Designing a minibinder against a Clostridiaceae phage protein

The surface covered on this phage protein from Clostridiaceae consisted of an exposed strand edge, a neighbouring hydrophobic patch and nearby loops. The 78-residue starting minibinder paired its second strand with that edge. All structures and binding outcomes here were computed, not measured.

Target: MGIMDIVKKAATGATDEENRKNREKMREIFDGAVADGSAYKLLYCKAENYTDAVLVKVTMHSSYIVGCKESAPRTIAVVPIDADLTAVGEPYIFTKENGGISNASMMGYCSVSNTQYGFTLVPFDYQPGVNRGSKYTLSLRQTQEEIKEFKAFFKKGL

Starting binder: MRVRFDDRDDLAALTIEFRTEDGWVSLELDRNGEVVDSDDLDGAGRVTISPSDFPNADQLDRAIDALARLGVEFRVIR

Folding the sequences together gives this model.
């Protein structure tokens, strides 16, 4: 890894090679898991569940590939993954037909649920100089425009 | 794989902070329960664990297995 790659990773969260490979793999995984996958715009999202008890504190770190399809029908699909893209869970589908409801908060949380399941998601937004959770985070680049469009989709609802 | 509402354990990683005689120490576990990072445990003293403090049995089991693998002295209370 050359010095230019080290600088780019520190500034953006991923080397050019890491970003290309992980973006391609995200698309491949999603298209293999979700019907009509090419119609979805994808975003990497994280979730944390925190327990603060008397003798222990537990934080669960989860990763998701989340797809948004604008029509036919308007759909959100959530695909659980591990942070290394080595394991994939069963996809969760949200449409108006199955009672899907979505929203985006001013604090940056994106929620989606139906009568059977639900998620509270944080669009991944790399912050230079912050190393917390880096071992649980996929190395890739997501632009502010992509994140804003994702939040707008969630805010509009299904 | 079968996933239920709010069941995220199968693919998730954990950060677990334990109370010791001398304060708090943390472990970081991957989805397979392998320790990927830890505080320095030398001189931290014995870890005390209450099973009811954990959100579920799987997280408790992963915590106990990790402590055992590291050779950390611990006791379990009710």
């Amino acid at each position: 890894m050359g010095i230019m790659d080290i600088v780019k990773k520190a500034a953006t969260g991923a080397t050019d090679e890491e970003n290309r490979k992980n973006r391609e793999k995200m698309r491949e995984i999603f298209d293999g898991a979700v019907a009509d996958g090419s119609a979805y715009k994808l975003l990497y999202c994280k979730a944390e569940n925190y327990t603060d008890a008397v003798l222990v504190k537990v934080t669960m770190h989860s990763s998701y590939i989340v797809g948004c399809k604008e029509s036919a029908p308007r759909t959100i699909a959530v695909v659980p993954i591990d942070a290394d893209l080595t394991a994939v869970g069963e996809p969760y589908i949200f449409t108006k037909e199955n009672g899907g409801i979505s929203n985006a908060s001013m604090m940056g949380y994106c929620s989606v649920s139906n009568t059977q399941y639900g998620f509270t998601l944080v669009p991944f937004d790399y912050q230079p100089g912050v190393n917390r959770g880096s071992k649980y985070t996929l190395s890739l680049r997501q632009t502010q425009e992509e994140i804003k469009e994702f939040k707008a989709f969630f805010k509009k609802g299904l | 794989m079968r996933v239920r509402f709010d069941d995220r354990d199968d693919l998730a990683a954990l950060t677990i902070e334990f109370r010791t005689e001398d304060g708090w120490v943390s472990l970081e576990l991957d989805r397979n329960g392998e320790v990927v990072d830890s505080d320095d445990l030398d001189g931290a003293g014995r870890v005390t664990i209450s099973p009811s403090d954990f959100p579920n049995a799987d997280q408790l089991d992963r915590a106990i297995d990790a402590l055992a693998r590291l050779g950390v002295e611990f006791r379990v209370i009710r």

Each round modified the best design so far. Mutated residues belong to the binder, and the residues they contact belong to the target.

Round 1. The mutations were Ala13 to Val, Phe18 to Thr and Trp24 to Phe. Ala13 had paired backbones with His61, Phe18 had touched Val56, and Trp24 had covered Leu55 through Lys57. Predicted affinity fell sharply, and no reliable pose emerged. Shrinking two aromatics may have uncovered the hydrophobic end of the target strand.

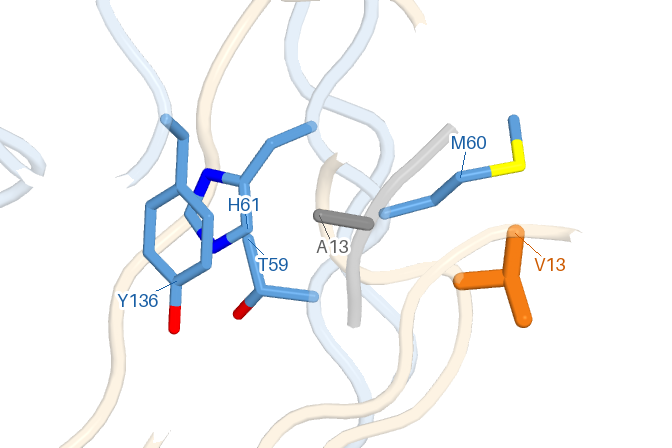
Ala13 to Val near Met60, His61 and Tyr136, with the old side chain gray, the new one orange and target residues blue. Dashes in these pictures mark polar contacts in a single prediction; the description keeps to bonds found in a majority of the models.

Round 2. Thr15 went to Ala, Glu28 to Asp and Asp53 to Gly. They had hydrogen-bonded to His61, Tyr136 and the Leu55 backbone, respectively. The prediction flagged a large affinity loss. The binder could not be placed with confidence, perhaps because three polar contacts were disturbed at once.

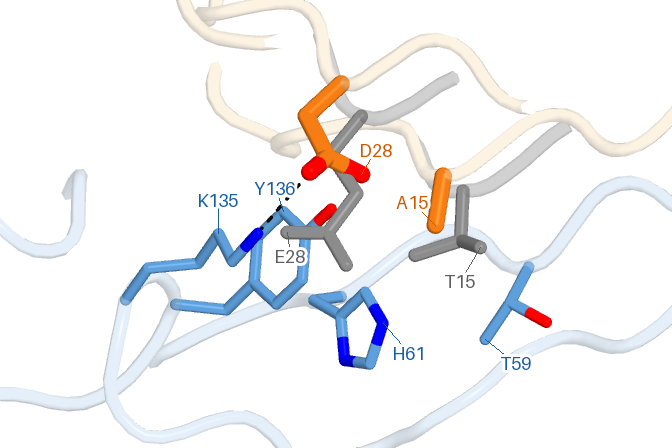
Thr15 to Ala and Glu28 to Asp, near target Thr59, His61 and Tyr136.

Round 3. Ile16 went to Val, Val36 to Leu and Asp53 to Ala. Ile16 had rested on Val58, Val36 had grazed Lys135, and Asp53 had contacted target Ala53, Leu55 and Val56. The set helped predicted binding and was carried forward. Val16 and the binder's new Ala53 both lay against Val58, while Leu36 reached Lys135. Removing a charge beside hydrophobic residues may have contributed, though no mutation was tested alone.

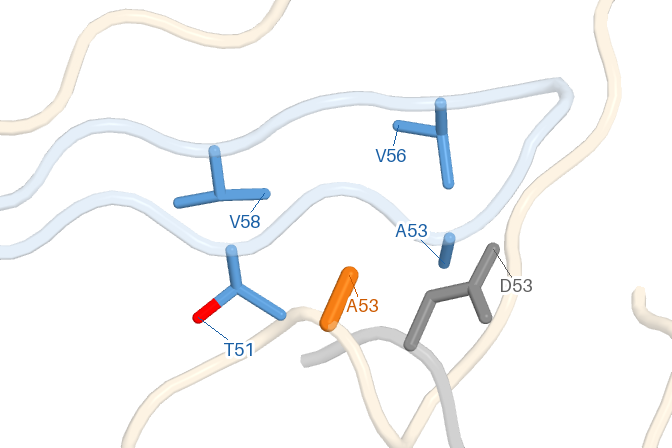
Asp53 to Ala, near target Ala53, Val56 and Val58.

Round 4. Val3 went to Glu, Phe5 to Tyr and Asp6 to Leu. Val3 had touched Val88, Phe5 had lain along Val88 through Pro91, and Asp6 had paired backbones with Val88. The complex was expected to be about as strong, so the round 3 design stayed. Tyr5 and Leu6 preserved the old contacts, which probably explains the tie, and Glu3 found no lasting partner.

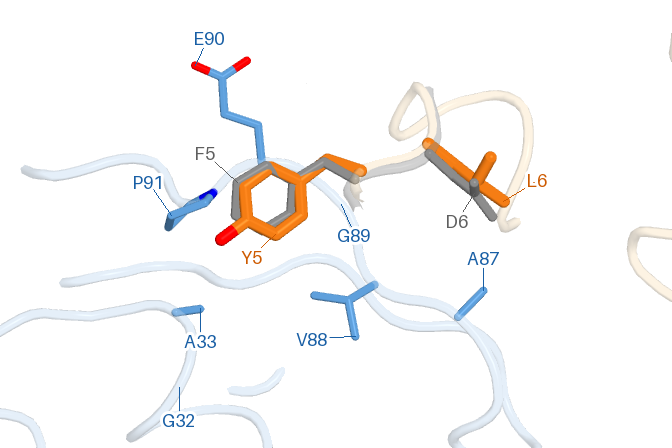
Phe5 to Tyr and Asp6 to Leu, beside target Ala87 through Pro91.

Round 5. Val3 went to Thr, Phe5 to Ile and Phe18 to Lys. The first two had touched Val88, and Phe18 had covered Val56. Modelled affinity dropped steeply, with no dependable pose. Two aromatic rings were gone, and Phe18 had now been replaced in two poor variants, making it a suspect.

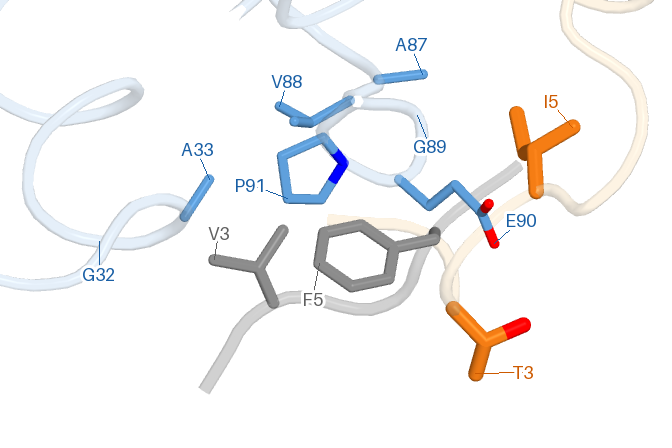
Phe5 to Ile and Val3 to Thr, beside target Ala87 through Pro91.

Round 6. Ala12 went to Ile, Arg31 to His and Ala53 to Gln. Their partners had been Met60, Asp82 and Val58, respectively. A major loss of affinity was predicted, and the pose was uncertain. Larger side chains may have crowded the spaces that the two alanines had filled.

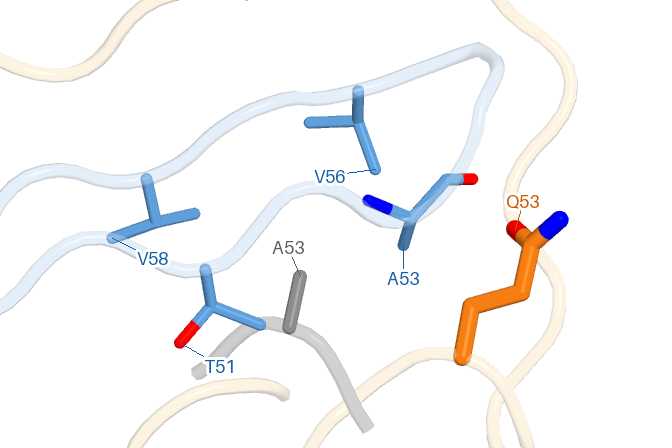
Ala53 to Gln, near target Ala53, Val56 and Val58.

Round 7. Arg4 went to Leu, Asp9 to Pro and Phe54 to Gln. Arg4 and Asp9 had only brushed Val88 and Met60, while Phe54 had sat on Val58. These mutations badly hindered predicted binding. The binder shifted, Pro9 met Gly89, and neither Leu4 nor Gln54 held a contact. Losing the hydrophobic cover on Val58 was a plausible cause.

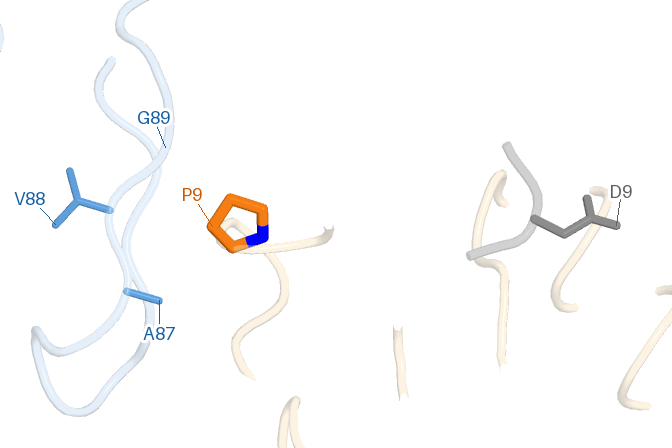
Asp9 to Pro, with target Ala87, Val88 and Gly89.

Round 8. Val3 went to Glu, Glu28 to Ser and Asn32 to Arg. Val3 had touched Val88, the binder's Glu28 had only skimmed Tyr136, and Asn32 had lacked a steady partner. The complex was expected to be much stronger, and this became the best design so far. Glu3 paired backbones with Thr86 and Val88, Ser28 hydrogen-bonded to Tyr136, and Arg32 bonded to Thr86. The binder's Arg2 also gained contacts with Ile29 and Leu85. Glu3 had brought no gain in round 4, so the other mutations may have helped seat the first strand.

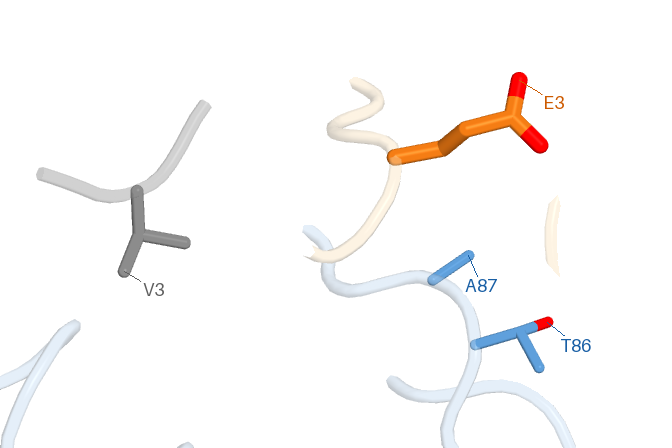
Val3 to Glu, beside target Thr86 and Ala87.

Round 9. Asp6 went to Thr, Ala13 to Pro and Phe18 to Val. Asp6 had been near the like-charged Glu90, Ala13 had paired with His61, and Phe18 had touched Val56. Predicted affinity was greatly diminished. Thr6 made no stable contact, but Pro13 and Val18 kept their partners, so the contacts explained little. Proline may have strained the strand, or valine may have been too small a cover.

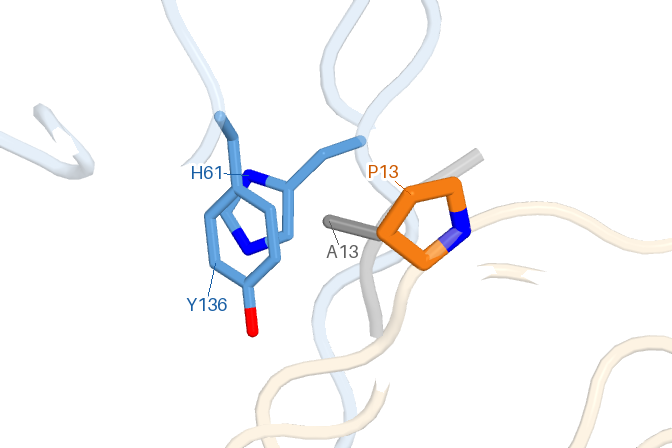
Ala13 to Pro, beside target His61 and Tyr136.

Round 10. Arg8 went to Pro, Arg31 to His and Ser50 to Asp. Arg8 had touched Pro80 and Phe119 and bonded to the Gly118 backbone. Arg31 had formed a salt bridge with Asp82 and a hydrogen bond with Thr86, while Ser50 had grazed target Ala53 and Val56. The prediction pointed to an affinity loss. Pro8 lay on Pro80 and Tyr92, His31 merely touched Asp82, and Asp50 met target Ala53. Both arginines' polar bonds had vanished, the likeliest cost.

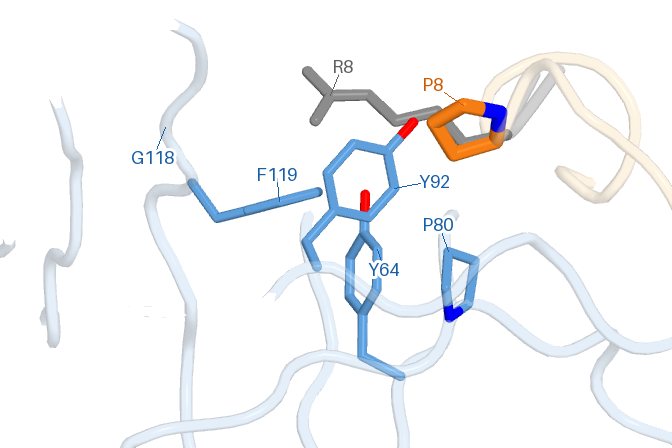
Arg8 to Pro, among target Pro80, Tyr92, Gly118 and Phe119.

Round 11. Arg8 went to Glu, Leu11 to Gly and Ser50 to His. Arg8 had bonded to Gly118, Leu11 had nestled among Pro80, Ile81, Ala87 and Val88, and Ser50 had been peripheral. Modelled binding suffered severely. His50 settled against target Ala53 and Val56, but Glu8 lost the hydrogen bond and Gly11 made only faint contact. Glycine has no side chain, so it probably left the hydrophobic patch underfilled.

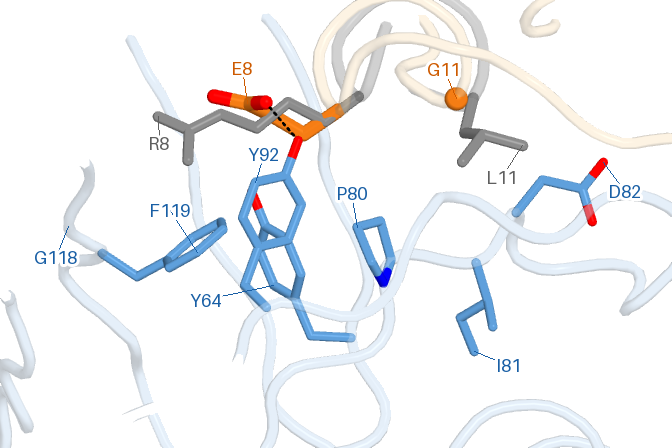
Arg8 to Glu and Leu11 to Gly, near target Pro80, Ile81 and Phe119.

Round 12. Arg2 went to Leu, Phe5 to Tyr and Ser50 to Asp. Arg2 had formed a salt bridge with target Glu28, close to the like-charged Lys25, and had contacted Ile29, Leu85 and Thr86. Phe5 had paired backbones with Val88 and Glu90, and Ser50 had made only glancing contact. Predicted strength was essentially unchanged, so the round 8 design stayed. Tyr5 kept the Val88 pairing and Asp50 touched target Ala53. Leu2 lay against Ile29, Thr86 and Val88, perhaps offsetting the lost salt bridge.

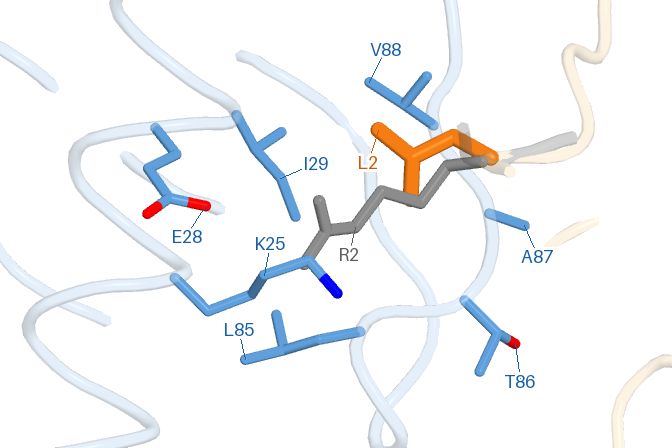
Arg2 to Leu, near target Lys25, Glu28, Ile29 and Thr86.

Round 13. Phe5 went to Tyr, Arg19 to Lys and Arg75 to Glu. Phe5 had paired with Val88 and Glu90, Arg19 had paired with Leu55, and Arg75 had held no contact. Computed affinity declined. All three positions kept the same contacts or lack of them, leaving the cause unclear. Tyr5 had been tolerated twice, which pointed toward the other two mutations.

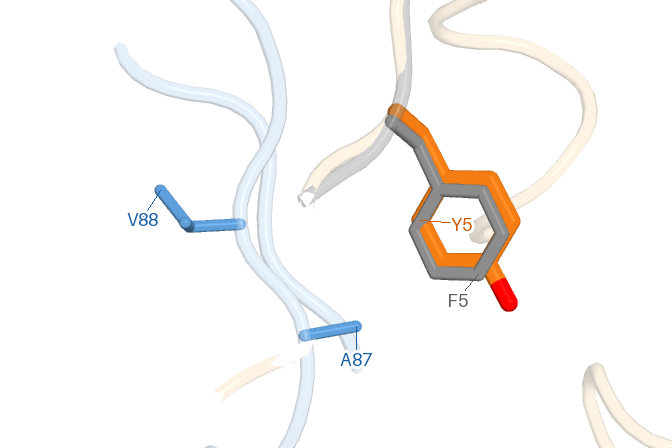
Phe5 to Tyr, beside target Ala87 and Val88.

Round 14. Glu3 went to Leu, Arg4 to Leu and Glu17 to Asp. Glu3 had paired with Thr86 and Val88, Arg4 had leaned on Val88, and Glu17 had lain along Lys57. A large affinity loss was predicted. Leu3 touched Gly32 and Val88 without the backbone bonds, Leu4 scarcely reached Val88, and Asp17 kept only its backbone pairing. The binder's Arg2 also left Ile29 and Leu85, suggesting that the first strand had slipped.

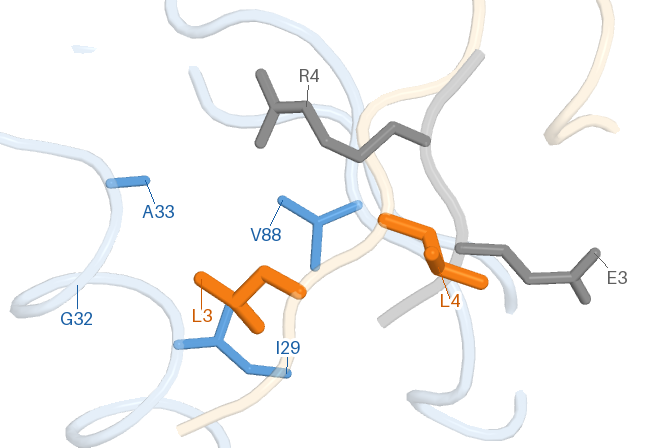
Glu3 to Leu and Arg4 to Leu, near target Ile29, Gly32 and Val88.

Round 15. Glu17 went to Arg, Arg19 to Pro and Arg31 to Leu. The first two had paired backbones with Lys57 and Leu55, and Arg31 had formed the Asp82 salt bridge. The set strongly hindered predicted binding and gave no trustworthy pose. Proline lacks a backbone NH and leucine has no charge, so both the strand pairing and the salt bridge were probably compromised.

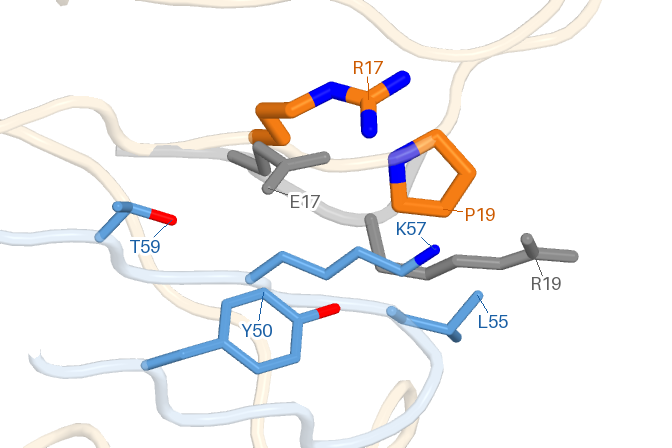
Glu17 to Arg and Arg19 to Pro, along target Leu55, Lys57 and Thr59.

Round 16. Arg2 went to Lys, Glu17 to Arg and Arg62 to Leu. Arg2 had bonded to target Glu28 and Leu85, Glu17 had lain along Lys57, and Arg62 had brushed Met60. The complex was expected to weaken. Lys2 lost both bonds without gaining the Val88 contact that leucine had made, and Leu62 held no contact. Arg17 kept its pairing, but its positive charge may have suited Lys57 poorly.

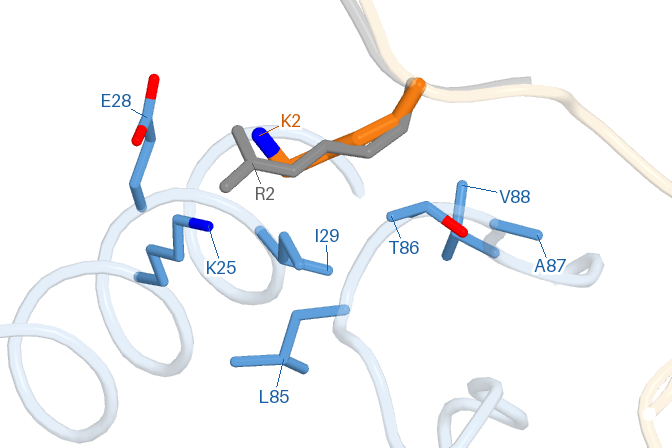
Arg2 to Lys, near target Lys25, Glu28, Ile29 and Leu85.

The overall best was the round 8 design, predicted to bind far better than the start, with a confidently modelled interface. It carried Val3 to Glu, Ile16 to Val, Glu28 to Ser, Asn32 to Arg, Val36 to Leu and Asp53 to Ala.

Final binder: MRERFDDRDDLAALTVEFRTEDGWVSLSLDRRGEVLDSDDLDGAGRVTISPSAFPNADQLDRAIDALARLGVEFRVIR

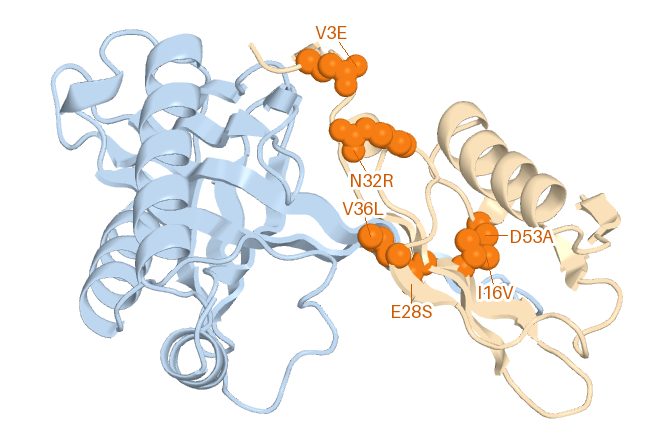
The final complex, with the target pale blue, the binder pale orange and the changed side chains as orange spheres.

Because mutations came in groups, the lessons for single positions are inferences. The predictions favor backbone pairing at two places: binder residues 13, 15, 17 and 19 along target Leu55 through His61, and binder Glu3 and Phe5 along target Thr86 through Glu90. They favor hydrophobic cover from binder Leu11 on the Pro80 patch, Phe18 and Trp24 around Val56, and Phe54 with a small Ala53 on Val58. The preferred polar contacts run from binder Arg8 to Gly118, Arg31 to Asp82, Arg32 to Thr86, and Thr15 and Ser28 to Tyr136.

Binder position 5 tolerated tyrosine and position 2 leucine. The predictions argue against proline in the paired strand, smaller or polar replacements for the hydrophobic anchors, bulk at binder positions 12, 13 and 53, and giving up Glu17 or the arginines at 8 and 31.